# Designing a minibinder for a Flavobacterium response regulator

The target is a NarL/FixJ family DNA-binding response regulator from Flavobacterium.

Target sequence: MTINVLIVDDHKLIIEGYKTIFSNNRLGAEIVVSEATTATQAVEILKASASEKAYDIVILDYTLPVCETYHIQNGFDLVHYVRTYQPLAKLMILTSHSEALILYRVIMESRAEAIMIKSDFSSMELLDAFENVYQGGTCYTKTVAALKQQLNADYKVLDGINRQMIAMLAQGFKTRYIMDQLGLSKSAIDKRKALIREYFAIEKGNDETIVQIARERGYI

Starting binder sequence: GLKERKKALFEMLDDLFYEFGKPLDKFKAKRRAYEALKRAGLATKEIEEEFRRVEREFRKIYAVYKKGFDYVPDELEEVKELEAQ

Co-folded model of the target and the binder:
């Protein structure tokens, strides 16, 4: 069987290394690779392929030169093009970045089957991830997995309603207005505030304390 | 044996990715910073000279790892031949 792969990385030697790793797969598959060393090339390949070739897996390096033609600042900006022109392809994003703000956006906005920090895996682990993704699984290296779990925990407390409530508090709206806008009783608002205070570790504080911490942590 | 050949291949790939990947990522970051300054019209002569020095140093590193990587097809072929037995 054949696995069709698009690899986007701006260094040919790295692409050749990935091809060698994947050719040692234990699926008995021939790996057929399309290569793109620029974001422009990647977009053009994706557009041309939409009616002719289905990719099973698209692998995006995060750090790519800026492409002004398609307004691409990095490999993450290619996710839109992959989802548009190859909607059935599995997506693997490889990055040397471990910064929370970068990883947060990739986790929340890419829906990639694999998000892997290059310092966190060996060549064998990359092969394992590739095979697992092909078979319908996911792979998140240690730092990514920890952030993903933290983000899921945040949503249990800071859901959309709580974020709207905090934003209204920050604007100075009175409790009655907030009750009317969100369709909540006063007791429901009080319960939500109590959960927020517990999550923020506020022992004594008012709505201003909630707003201050929410701003500091980037929720508003 | 096959197991030993596969281990050697993957150790060679790990050496390439770990030891080459670090200087490659550093070079990419410096290139991105330089290109941003150049687009903004802020790339002074000193900034351009510093980037050219960084580029020359990276080319030396690249040449070393390119030579190592040239042996990967031979190791892969040996693994494939052993698997066919």

All structures and binding effects described here are computed predictions, not experimental findings.

## 1. Phe17Leu/Pro73Lys

Binder Phe17 rests against target Ile14, Gly17, Tyr18 and Ile21, while binder Pro73 makes no lasting contact. How would you describe the impact of Phe17Leu/Pro73Lys on binding?

Strongly positive, by prediction, and this variant becomes the parent sequence. Leu17 only grazes the target, but Lys73 forms a salt bridge with target Glu16, and binder Lys80 gains a hydrogen bond to the backbone of target Ser23. These polar links may outweigh the lost packing.

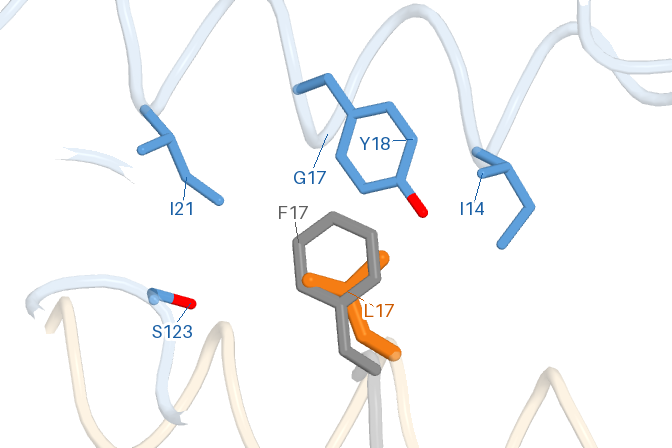
Phe17Leu (old side chain gray, new orange) with target Ile14, Gly17, Tyr18 and Ile21 (blue). Each close-up shows one of several predicted models, with close polar atoms joined by dashes; the text counts only contacts that most of the models share.

## 2. Asp14Ile/Tyr65Phe

Binder Asp14 touches target Ser122 and hydrogen-bonds to the backbone and side chain of target Ser123; binder Tyr65 brushes target Leu13. Any binding penalty from Asp14Ile/Tyr65Phe?

Yes, a penalty is predicted, so the parent sequence stays. Phe65 brushes the same leucine, while Ile14 touches Ser123 without hydrogen bonds. Losing those bonds is the likelier cause.

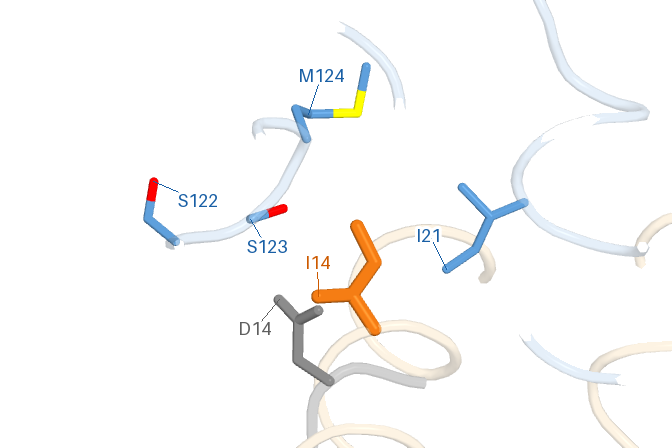
Asp14Ile with target Ser122, Ser123 and Met124.

## 3. Leu76Asp/Glu77Pro

Binder Leu76 lightly touches target Thr20 and Asn24; binder Glu77 has no steady partner. If we swap in Leu76Asp/Glu77Pro, does the binder hold on any differently?

Not really; predicted binding is similar, and the parent sequence is kept. Asp76 meets target Thr20 and hydrogen-bonds to target Ser23 and Asn24, perhaps only repaying the cost of stripping water from a carboxylate.

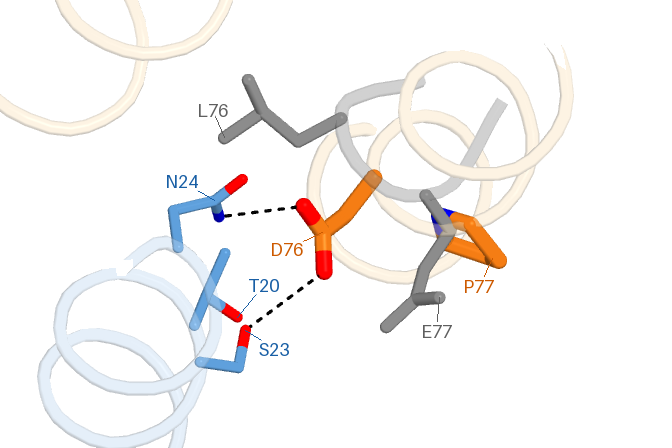
Leu76Asp/Glu77Pro with target Thr20, Ser23 and Asn24.

## 4. Asp14Glu/Phe69Leu

Binder Asp14 hydrogen-bonds to target Ser123, and binder Phe69 covers target Leu13 and Gly17. What impact does Asp14Glu/Phe69Leu have on binding?

A negative one, the model suggests, and neither substitution is kept. Leu69 covers the same patch plus target Glu16, but Glu14 bonds to Ser123 only through its own backbone. Glutamate may be too long to reproduce aspartate's geometry.

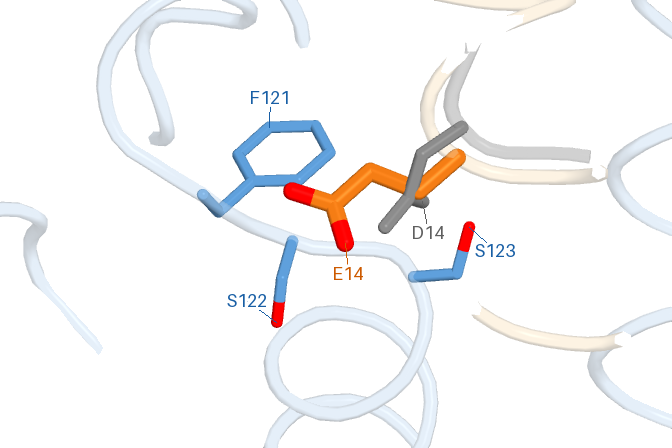
Asp14Glu with target Phe121, Ser122 and Ser123.

## 5. Phe10Pro/Phe69Val

Binder Phe10 lies against target Asn24, Ser123 and Met124, and binder Phe69 against target Leu13 and Gly17. Does Phe10Pro/Phe69Val carry a binding penalty?

Yes, a large predicted one, and the variant is dropped. The binder cannot be placed reliably, so no contacts explain the result. Proline may disrupt the first helix, and both substitutions remove a broad aromatic surface.

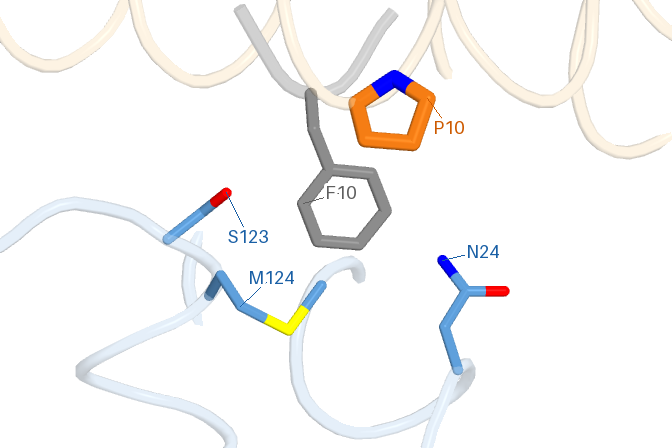
Phe10Pro with target Asn24, Ser123 and Met124.

## 6. Leu17Asn/Lys28Asn

Binder Leu17 grazes target Ile14, Ile21 and Ser123. Binder Lys28 forms salt bridges with target Asp10 and Asp61 and touches target His11. Does Leu17Asn/Lys28Asn change the binder's hold?

Yes, it is predicted to loosen, and the parent sequence stands. Asn28 hydrogen-bonds to His11 but loses the salt bridges, while Asn17 puts a polar amide beside hydrophobic target Ile14. Either could be costly.

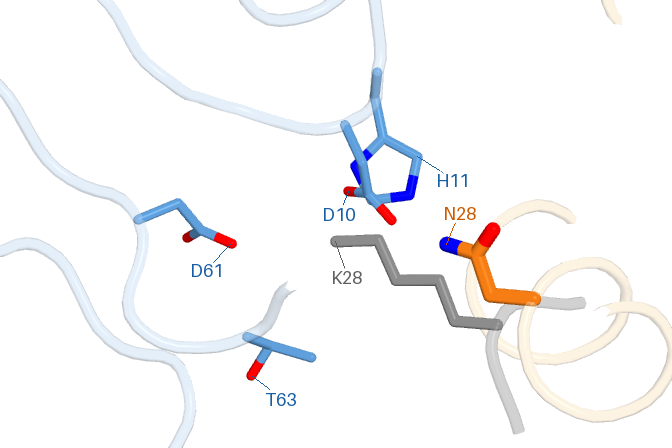
Lys28Asn with target Asp10, His11 and Asp61.

## 7. Phe20Leu/Tyr62Phe

Binder Phe20 contacts target Leu13 and Ile14, and binder Tyr62 shares that leucine. How does Phe20Leu/Tyr62Phe affect binding?

Negatively, by prediction, so the variant is set aside. Both new residues still touch target Leu13, but Leu20 no longer reaches Ile14. Thinner hydrophobic packing is a plausible cause, though the missing tyrosine hydroxyl may also matter.

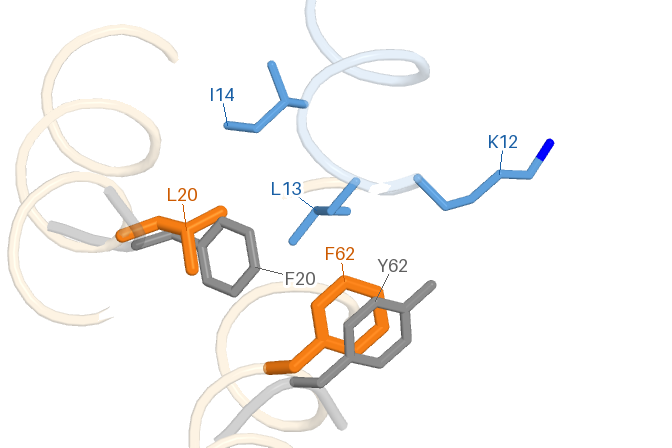
Phe20Leu/Tyr62Phe with target Lys12, Leu13 and Ile14.

## 8. Leu13Val/Phe69Ala

The binder's Leu13 sits against target Ile21, while binder Phe69 covers the target's own Leu13 and Gly17. Any cost to binding from Leu13Val/Phe69Ala?

Yes, a heavy computed cost; the parent sequence remains. Val13 still meets Ile21, but Ala69 scarcely reaches target Leu13, and binder Lys66 loses contact with it. Uncovering this patch probably hurts, although the two substitutions are not tested separately.

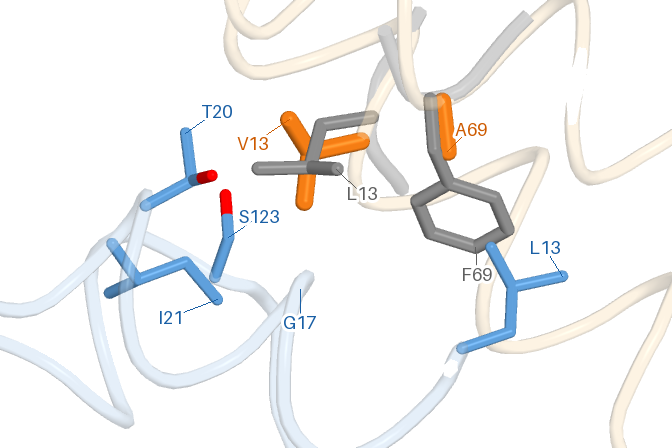
Leu13Val/Phe69Ala with target Leu13, Gly17 and Ile21.

## 9. Asp25Asn/Arg39Gln

Binder Asp25 skims target Ser96, and binder Arg39 leans on target Glu68. With Asp25Asn/Arg39Gln, does the binder grip any differently?

Not appreciably in the model, and the variant is not adopted. Neither new residue keeps a steady contact, and binder Lys28 leaves target His11. These contacts seem to contribute little.

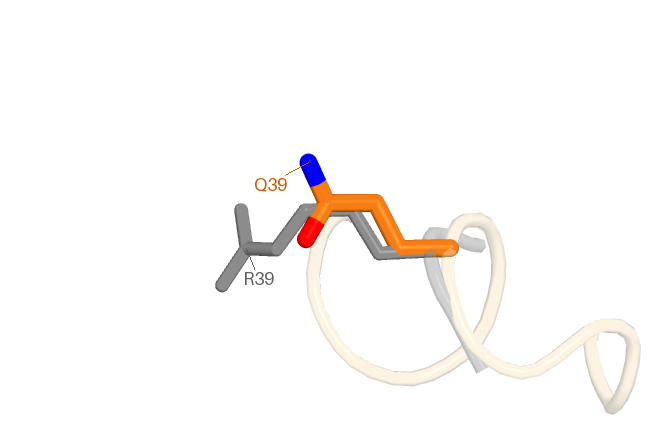
Arg39Gln, with the old binder overlaid on the new pose and no target residue near enough to draw.

## 10. Leu17Phe/Glu19Gly

Binder Leu17 makes only glancing contact with target Ile14, Ile21 and Ser123; binder Glu19 has no steady partner. How would you describe the effect of Leu17Phe/Glu19Gly?

Strongly positive for predicted binding, making this variant the parent sequence. Phe17 again nestles against target Ile14, Gly17, Tyr18 and Ile21, while Gly19 stays out of contact. The ring probably fills the hollow over the target's glycine, though an indirect effect of Gly19 is possible. Variant 1 may therefore have improved despite its leucine.

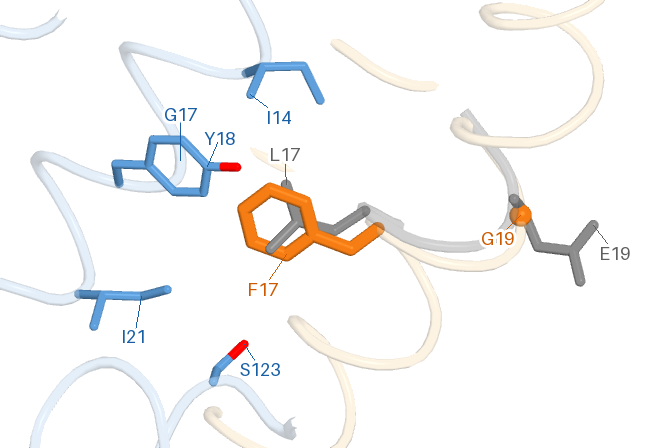
Leu17Phe/Glu19Gly with target Ile14, Gly17, Tyr18 and Ile21.

## 11. Asp14Glu/Phe69Tyr

Binder Asp14 touches target Ser122 and hydrogen-bonds to target Ser123; binder Phe69 lies over target Leu13 and Gly17. Is there a binding penalty for Asp14Glu/Phe69Tyr?

Yes, a large one is expected, so the parent sequence is unchanged. Glu14 again gives up the side-chain hydrogen bonds, a likely contributor. Tyr69 keeps the ring's contacts, so any cost of its hydroxyl is not apparent from them.

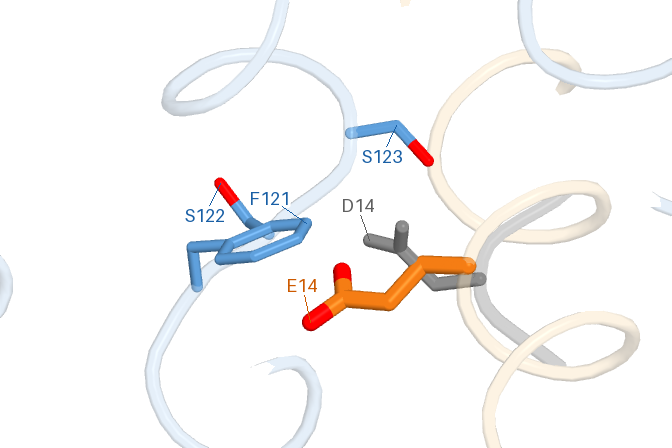
Asp14Glu beside target Phe121, Ser122 and Ser123.

## 12. Glu11Asp/Ala36Glu

Neither Glu11 nor Ala36 of the binder consistently touches the target. If we swap in Glu11Asp/Ala36Glu, does the hold change?

Not really; it is modelled as about the same, and the parent sequence stays. The new side chains find no target partner either, which probably explains the indifference.

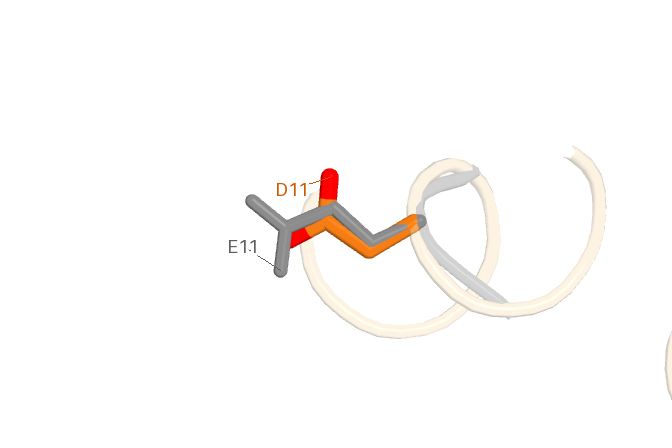
Glu11Asp, with no target residue near enough to draw.

## 13. Phe10Tyr/Phe17Leu

Binder Phe10 contacts target Asn24, Ser123, Met124 and Leu127; binder Phe17 contacts target Ile14, Gly17, Tyr18 and Ile21. What is the impact of Phe10Tyr/Phe17Leu on binding?

Strongly negative, by prediction, and the variant is discarded. Tyr10 retains only Met124 and Leu17 only Ile14, while binder Leu76 loses target Asn24. The added hydroxyl may fit poorly in a largely nonpolar site, and leucine probably underfills its own.

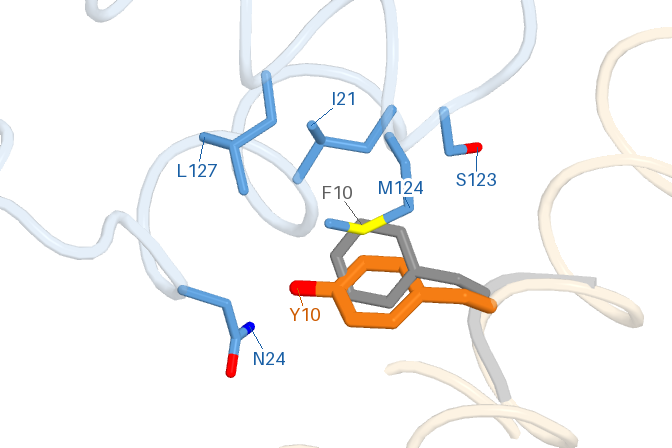
Phe10Tyr with target Asn24, Ser123, Met124 and Leu127.

## 14. Pro23Glu/Tyr62Glu

Binder Pro23 has no stable target contact, and binder Tyr62 rests on target Leu13. Any binding penalty from Pro23Glu/Tyr62Glu?

None; it is a predicted bonus, and this variant becomes the parent sequence. Glu62 lies against target His11 and hydrogen-bonds to it. Glu23 finds no partner, but replacing proline may steady the first helix. Either change could supply the gain.

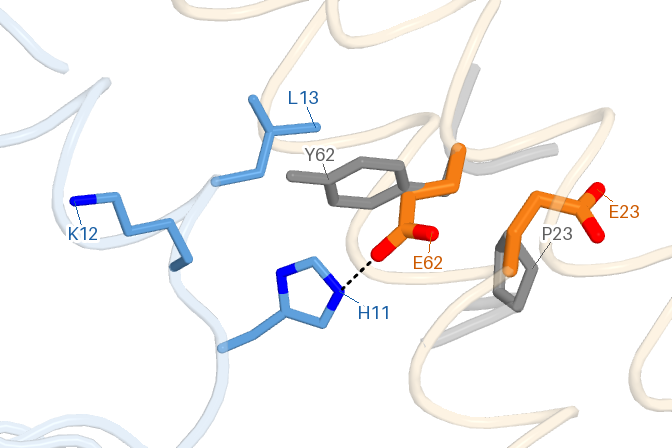
Pro23Glu/Tyr62Glu with target His11, Lys12 and Leu13.

## 15. Leu24Ala/Phe69Met

Binder Leu24 touches target His11, and binder Phe69 spans target Leu13 and Gly17. Does the Leu24Ala/Phe69Met variant hold the target any differently?

Yes, its computed hold is weaker, and it is not kept. Ala24 still touches His11, but binder Phe20 and Glu62 lose that histidine, and Met69 misses Gly17. New contacts, including hydrogen bonds from binder Tyr18 and Asp25 to target Phe121 and Ser96 respectively, apparently fail to compensate.

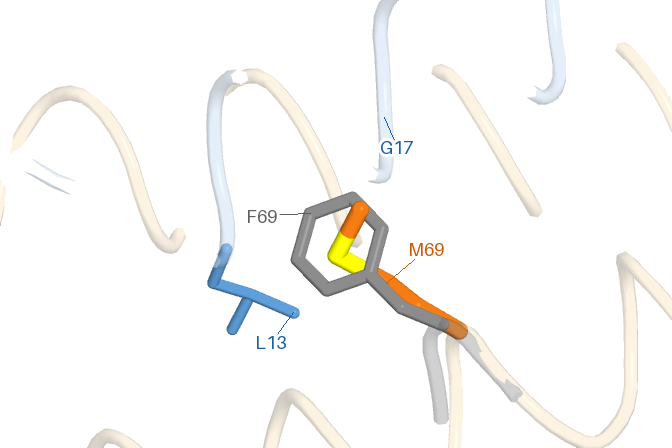
Phe69Met with target Leu13 and Gly17.

## What this target wants from a binder

The best design is variant 14, which carries Glu19Gly/Pro23Glu/Tyr62Glu/Pro73Lys relative to the start and is predicted to bind far better.

Final binder sequence: GLKERKKALFEMLDDLFYGFGKELDKFKAKRRAYEALKRAGLATKEIEEEFRRVEREFRKIEAVYKKGFDYVKDELEEVKELEAQ

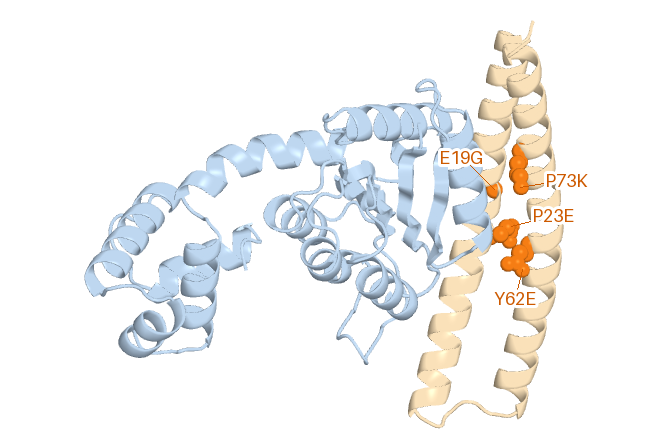
The final complex, with the target pale blue, the binder pale orange and side chains that differ from the start as orange spheres.

The predictions favor a hydrophobic face built on binder phenylalanines: Phe10 against target Met124 and Leu127, Phe17 over target Gly17 between Ile14 and Ile21, Phe20 on target Leu13 and Ile14, and Phe69 on target Leu13 and Gly17.

Around that face, they favor well-matched polar binder residues: a short Asp14 for target Ser123, a positive Lys28 for target Asp10, and Glu62 for target His11. Binder Lys73 also accompanies a large predicted gain, although its salt bridge is not among the final contacts.

Because substitutions come in pairs, these preferences are inferences. The predictions argue against shrinking the phenylalanines or adding hydroxyls at binder positions 10 and 69, lengthening Asp14 or making it nonpolar, neutralizing Lys28, and placing proline in the first helix.